User: A phenylalanine on a helix stands out in the binding site of this target, a HigA family addiction module antidote from Pseudomonadota. The binder is a nanobody.

Target: MSNSLIIKTITEDTTMMHSYPHPGEILKETVFTPLHLSVTDAAERLSMSRVALSRVLNGKAGISPDLALRLEKAGVSTARFWINLQANYDLWLARQHEQPSVRPLQATAA

Starting design: AVQLQASGGGFVQPGGSLRLSCAASGFTGTYQVDNWFRQAPGKEREFVSEIRGTSGITYYADSVKGRFTISRDNSKNTVYLQMNSLRAEDTATYYCAKQVFDITTLEFTTYWGQGTQVTVSS

How do they meet?

Expert: Every binding verdict here is a prediction, and the structures too are computed rather than measured. Numbering runs sequentially along each chain, not by an antibody scheme.

That phenylalanine, target Phe81, meets the binder's CDR3 loop, which also covers target Met17, Tyr20, Pro21 and Ile26. CDR1 lies against target Pro21 and the adjoining helix, while CDR2 makes polar contacts with target Ser19, Glu25 and Glu29.

User: In CDR2, Gly53 grazes target Glu29. Characterise the binding outcome of G53D.

Expert: Predicted binding is about unchanged. The aspartate finds no steady partner, the pose shifts, and binder Thr54 loses its backbone hydrogen bond to Glu29. The starting sequence remains the working design, against which the next variant is compared.

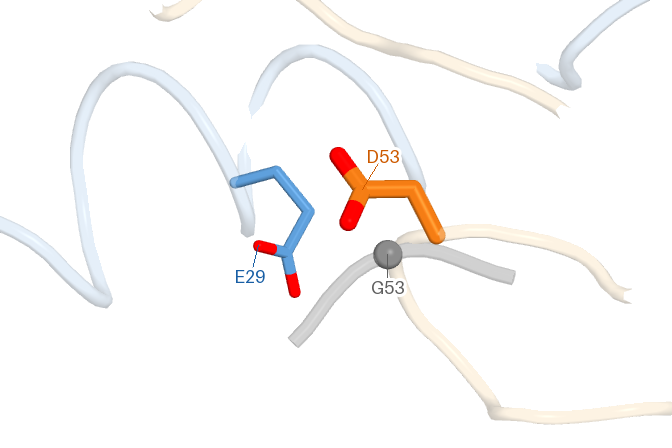
G53D beside target Glu29, with the old side chain gray, the new one orange and target residues blue. Here and below, any dashes link polar atoms that lie close in one sampled model; the text goes by what most predictions agree on, which may be fewer bonds.

User: Binder Ser55 makes a backbone hydrogen bond to target Glu29. Is S55A a gain-of-affinity substitution?

Expert: No, predicted affinity is about the same, so serine stays. Alanine loses the bond, but binder Ile103 and Leu106 gain contacts with target Phe81 and Asn84 respectively, which may compensate.

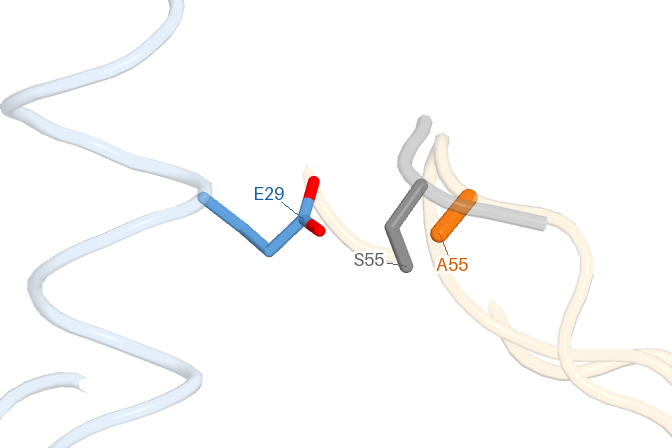
S55A beside target Glu29.

User: In CDR3, Leu106 rests on target Phe81, and Glu107 has no steady contact. Does the L106A/E107S variant bind less well than the working design?

Expert: No, it is predicted to bind better, and both substitutions are kept. Ala106 sits against target Phe81, Asn84 and Leu85 and makes a backbone hydrogen bond to Asn88, while Ser107 brushes target Tyr20. The loop seems to fit this helix more closely, though neither substitution can be credited alone.

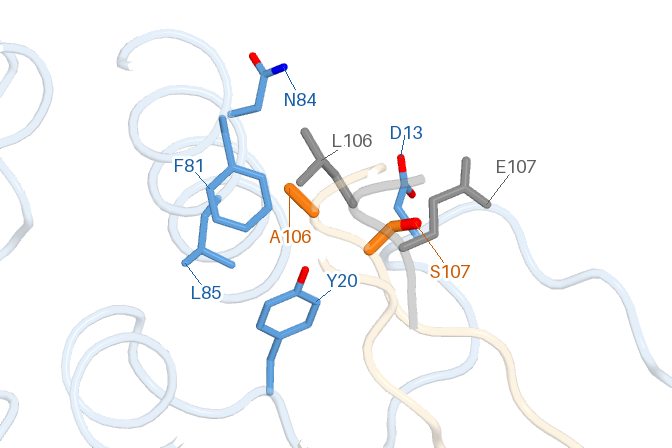
L106A/E107S with target Tyr20, Phe81, Asn84 and Leu85.

User: Binder Thr54 bonds to target Glu29 through backbone and side chain, while binder Asp102 has no steady partner. Tell me whether T54A/D102F affects binding.

Expert: It seems to: predicted binding weakens, and the variant is dropped. Ala54 keeps only the backbone bond, and Phe102 finds no lasting contact. Losing the threonine hydroxyl may outweigh a new hydrogen bond from binder Trp112 to target Glu12.

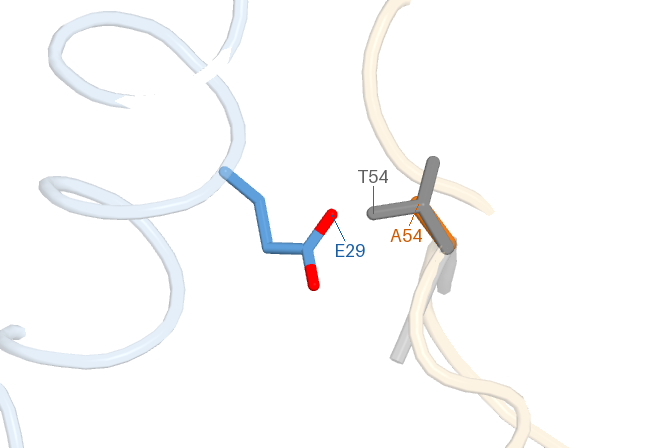
T54A beside target Glu29.

User: Binder Val33 skims target Pro21, binder Ile103 skims target Phe81, and Asp102 remains unengaged. Characterise the outcome of V33I/D102S/I103E.

Expert: Predicted binding improves, making this the working design. Ile33 now packs against Pro21, Ser102 and Glu103 only graze Phe81, and binder Gln114 reaches target Ile7. Isoleucine's extra carbon plausibly fills space beside the proline ring, but the three effects are not separated.

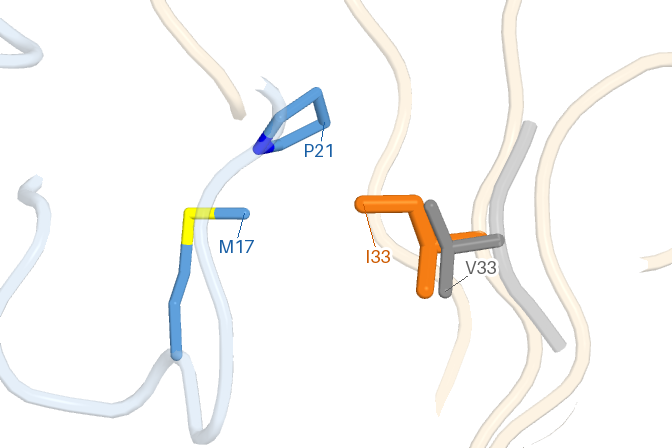
V33I with target Met17 and Pro21.

User: Binder Gln99 lies against target Met17, and binder Glu103 grazes target Phe81. Is Q99R/E103S a gain in affinity?

Expert: No, it reduces predicted affinity and is set aside. Arg99 keeps the Met17 contact and adds a hydrogen bond to the target's Met16 backbone, while Ser103 still grazes Phe81. These contacts do not explain the loss.

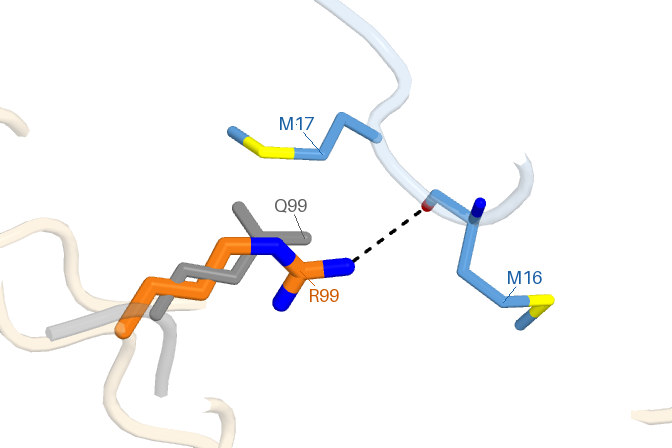
Q99R with target Met16 and Met17.

User: The binder's Thr30, in CDR1, lightly touches the target's own Thr30. Does T30I bind less well than the working design?

Expert: No, it is predicted to bind better and is carried forward. Ile30 packs against that threonine, probably because a larger, nonpolar side chain covers its methyl group better.

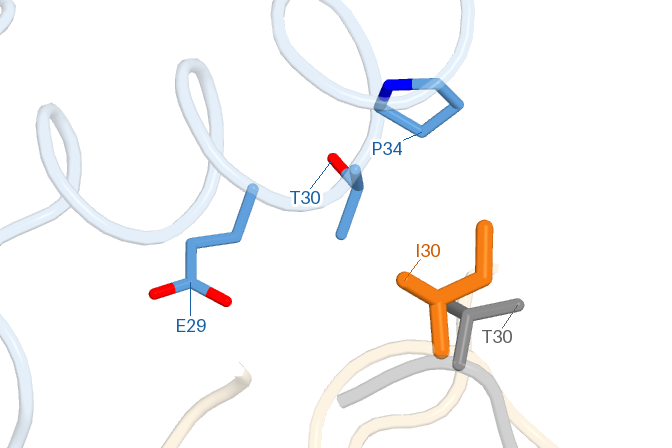
T30I with target Glu29, Thr30 and Pro34.

User: In CDR3, Phe108 covers target Met17, Tyr20 and Pro21. Tell me whether F108S affects binding.

Expert: It seems to: modelled binding weakens, so phenylalanine stays. Serine makes only glancing contacts, the pose shifts, and binder Phe101 leaves target Phe81. New contacts elsewhere with Phe81 and Met17 apparently cannot replace the ring on this hydrophobic patch.

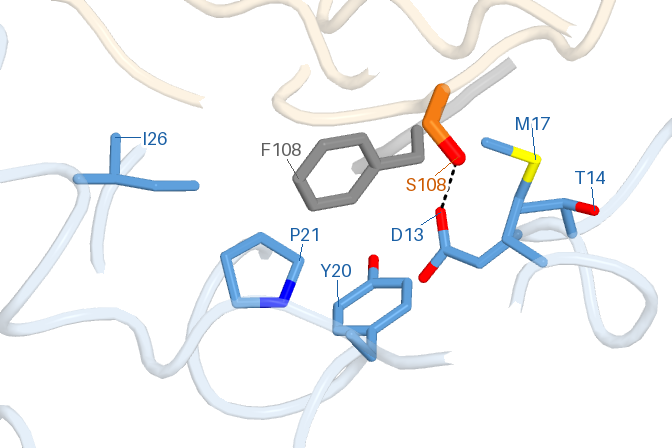
F108S with target Met17, Tyr20, Pro21 and Ile26.

User: Binder Ser55 still makes its backbone bond to target Glu29. Characterise S55A on the present working design.

Expert: Predicted binding is impaired, and serine is retained. Alanine again loses the bond, this time with no gains elsewhere, which may be why a substitution that is neutral in the starting design has a cost here.

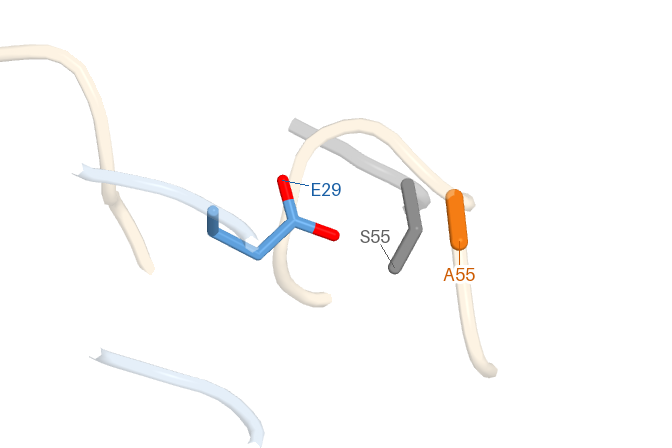
S55A next to target Glu29.

User: Binder Thr110 pairs backbone to backbone with target Thr11. Is S55D/T110D, which also replaces the serine bonded to target Glu29, a gain in affinity?

Expert: No, computed affinity falls, and neither is kept. Asp55 has no steady contact, and Asp110 trades the backbone pairing for contact with target Met16. Either lost bond could matter, as could repulsion between Asp55 and Glu29.

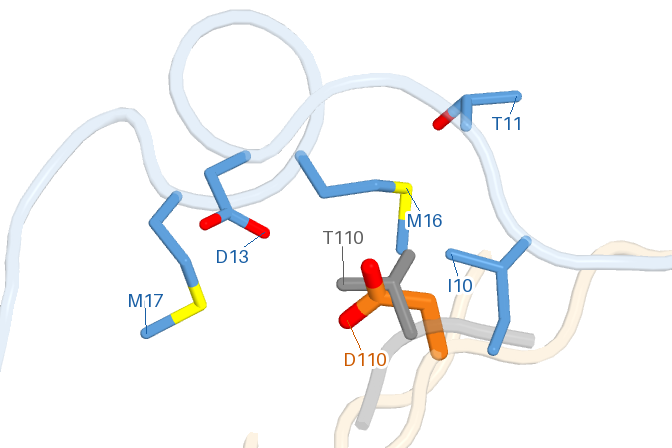
T110D with target Ile10, Thr11, Met16 and Met17.

User: Binder Tyr31 lies against target Pro21, Glu25, Ile26 and Glu29, hydrogen bonding to Glu25. Binder Arg52 bonds to target Ser19 and forms a salt bridge with Glu25, and binder Phe101 contacts target Ile26, Phe81 and Leu85. Does Y31D/R52Y/F101W bind less well?

Expert: Yes, far less well in the prediction, and it is discarded. No reliable pose emerges, so new contacts cannot be described. Removing a ring and a positive charge while adding an acid near two target glutamates is a plausible cause, and tryptophan may also crowd its site.

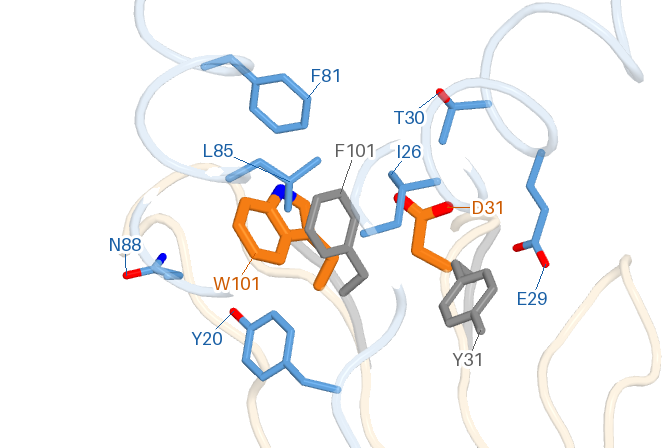
F101W and Y31D with target Ile26, Glu29, Phe81 and Leu85.

User: Binder Ile33, Ser55 and Gln99 contact target Pro21, Glu29 and Met17 respectively. Tell me whether I33V/S55D/Q99V affects binding.

Expert: It seems to: predicted binding weakens sharply, so the working design stands. Val99 still meets Met17, but Val33 and Asp55 lose their contacts. Binder Arg52 and Thr54 also lose their hydrogen bonds to target Ser19 and Glu29. This loosening of CDR2 probably outweighs new packing on target Met16 and His18.

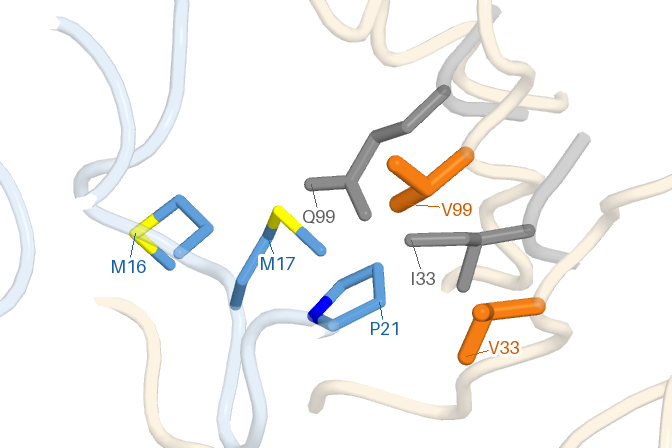
Q99V and I33V with target Met16, Met17 and Pro21.

User: In CDR3, Thr109 just brushes target Thr11 and Glu12. Characterise the outcome of T109N.

Expert: Predicted binding is impaired, so threonine stays. Asparagine has no steady contact, though the loss of such light touches hardly explains the result.

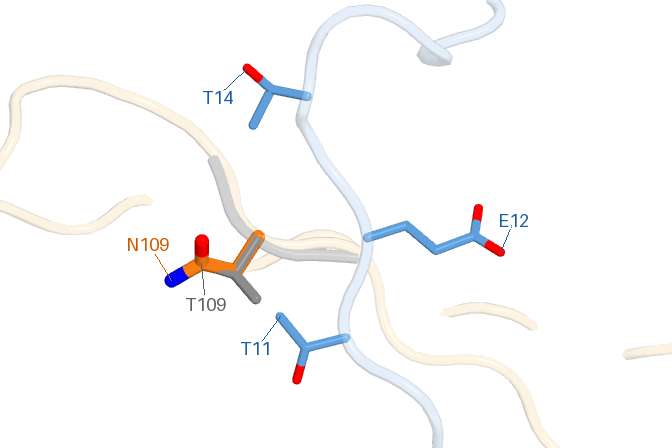
T109N with target Thr11, Glu12 and Thr14.

User: Binder Ser107 skims target Tyr20 and Asn88. Is S107L/T109S, which replaces that same lightly engaged threonine, a gain in affinity?

Expert: No, predicted affinity is about unchanged, and the pair is not adopted. Leu107 grazes Asn88, Ser109 grazes target Thr9 through Thr11, and binder Ala106 loses contact with target Asn84. One set of peripheral contacts seems to replace another.

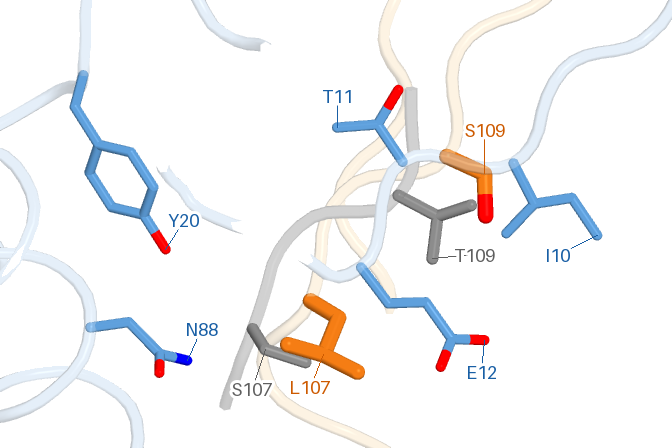
S107L/T109S with target Ile10, Thr11, Glu12, Tyr20 and Asn88.

User: Binder Gly53 grazes target Glu29, while binder Gln99 and Phe108 share target Met17, the ring also covering Tyr20 and Pro21. Does G53R/Q99I/F108L bind less well?

Expert: Yes, it is predicted to bind far less well and is dropped. Ile99 keeps Met17, and Leu108 meets target Met17, Tyr20 and Ile26. Arg53 finds no partner, and binder Thr54 and Ser55 lose their backbone bonds to Glu29. Since G53D also breaks one of these, glycine may help shape the loop, although its share of this loss is unknown.

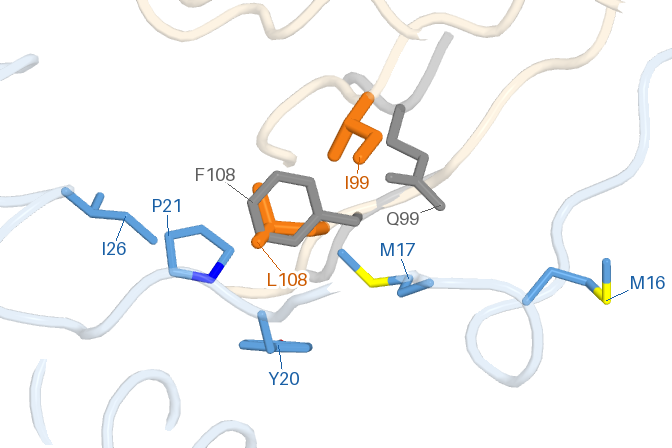
F108L and Q99I with target Met17, Tyr20, Pro21 and Ile26.

User: Binder Ile30 rests on target Thr30, and binder Arg52 engages target Ser19 and Glu25. Tell me whether I30L/R52Y affects binding.

Expert: It seems to: computed binding weakens, and neither is kept. Leu30 preserves its contact, and Tyr52 bonds to Ser19 and lies against it and target Pro21. However, the Glu25 salt bridge and both CDR2 backbone bonds to target Glu29 disappear, a likely source of the cost.

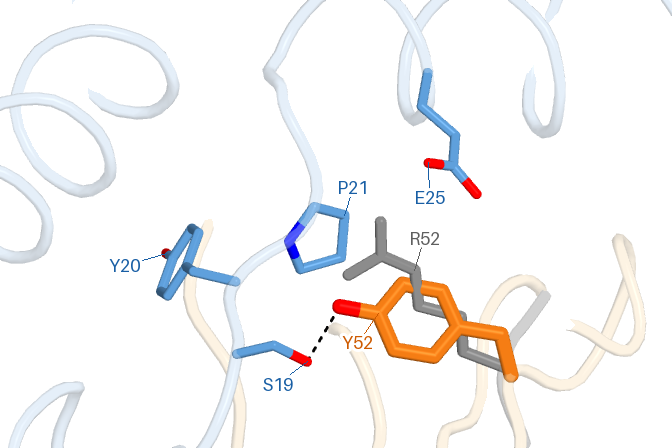
R52Y with target Ser19, Tyr20, Pro21 and Glu25.

User: Binder Glu50 and Ser55 bond to target Ser19 and Glu29 respectively, and binder Ala106 sits on the target's Phe81 helix. Characterise E50A/S55R/A106I.

Expert: Predicted binding is about unchanged, so the working design stays. Ile106 keeps alanine's contacts, including the backbone bond to target Asn88. Ala50 and Arg55 lose their hydrogen bonds, Arg55 nears the like-charged target Lys28, and binder Phe101 leaves target Ile26. Added packing on target Met16, Glu25 and Glu29 may offset these costs.

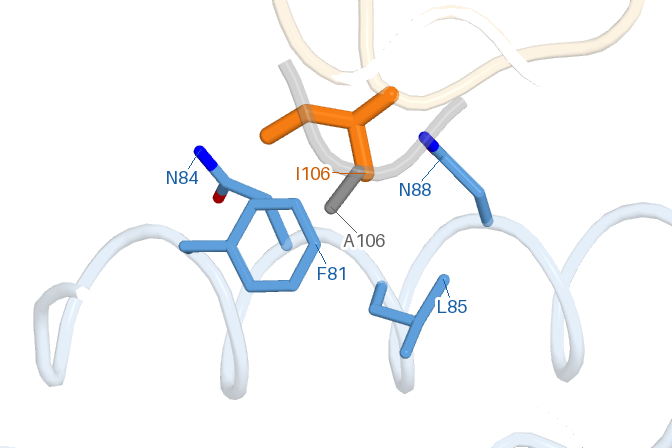
A106I with target Phe81, Asn84, Leu85 and Asn88.

User: Binder Tyr31 spans target Pro21, Glu25, Ile26 and Glu29, and binder Tyr111 rests on target Ile10. Is Y31R/Y111N a gain in affinity?

Expert: No, it reduces predicted affinity, and both tyrosines stay. Arg31 only brushes target Glu29 and Thr30, Asn111 has no steady contact, and the pose shifts, with CDR2 losing its backbone bonds to Glu29. A complementary charge seems unable to make up for the two lost rings.

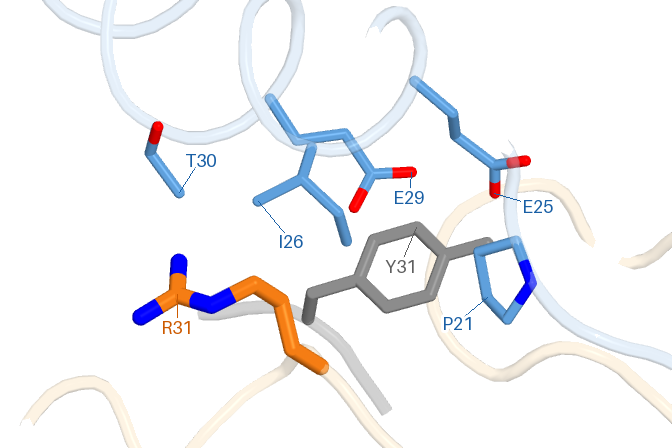
Y31R with target Pro21, Glu25, Ile26, Glu29 and Thr30.

User: Binder Phe101 sits among target Ile26, Phe81 and Leu85. Does F101L bind less well than the working design?

Expert: No, it is predicted to bind better and is kept. Leucine contacts the same residues. Binder Tyr31 moves its packing from target Glu25 to Thr30 while keeping its hydrogen bond, and binder Ile57 now meets Glu25. The smaller side chain may let neighbouring loops settle more favorably.

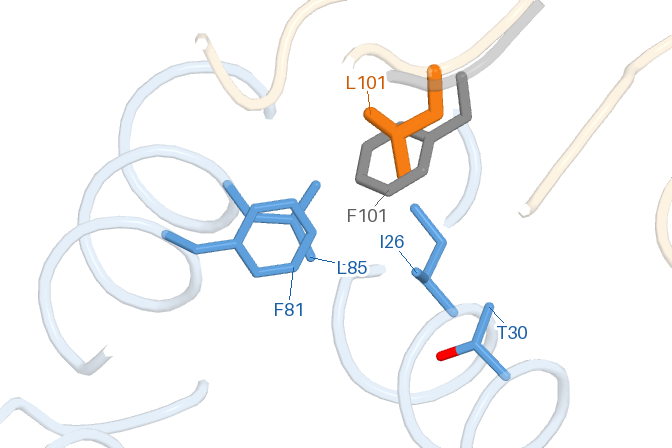
F101L with target Ile26, Thr30, Phe81 and Leu85.

User: Which design comes out best overall?

Expert: The one carrying T30I/V33I/F101L/D102S/I103E/L106A/E107S, which is predicted to bind far better than the start, with a confidently modelled interface.

Final design: AVQLQASGGGFVQPGGSLRLSCAASGFTGIYQIDNWFRQAPGKEREFVSEIRGTSGITYYADSVKGRFTISRDNSKNTVYLQMNSLRAEDTATYYCAKQVLSETTASFTTYWGQGTQVTVSS

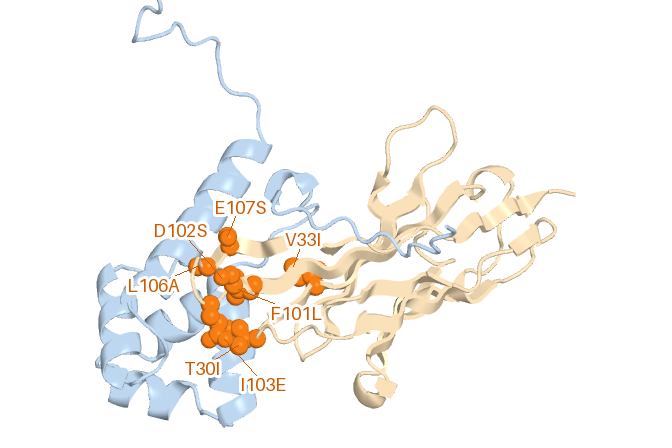
The final complex, with the target pale blue, the binder pale orange and side chains that differ from the start as orange spheres.

User: What does this target want from a binder?

Expert: The predictions favor well-fitted hydrophobic contacts bordered by hydrogen bonds. In CDR3, that means Leu101 against target Ile26, Phe81 and Leu85, and the Phe108 ring over target Met17, Tyr20 and Pro21. Alanine or isoleucine at binder position 106 allows a backbone bond to target Asn88. In CDR1, they favor Tyr31 along the target's Glu25 helix, flanked by Ile30 on target Thr30 and Ile33 on target Pro21. Of the gains, only T30I and F101L are isolated.

On the polar side, they favor binder Arg52 paired with target Glu25, the binder's Gly53, Thr54 and Ser55 turn holding target Glu29, and binder Thr110 backbone-paired with target Thr11. They argue against small or charged replacements for the binder's rings at 31 and 108, and against aspartate at 55. Every variant replacing binder Gln99 is also predicted to bind less well, even though contact with target Met17 survives, so glutamine remains the favored side chain there.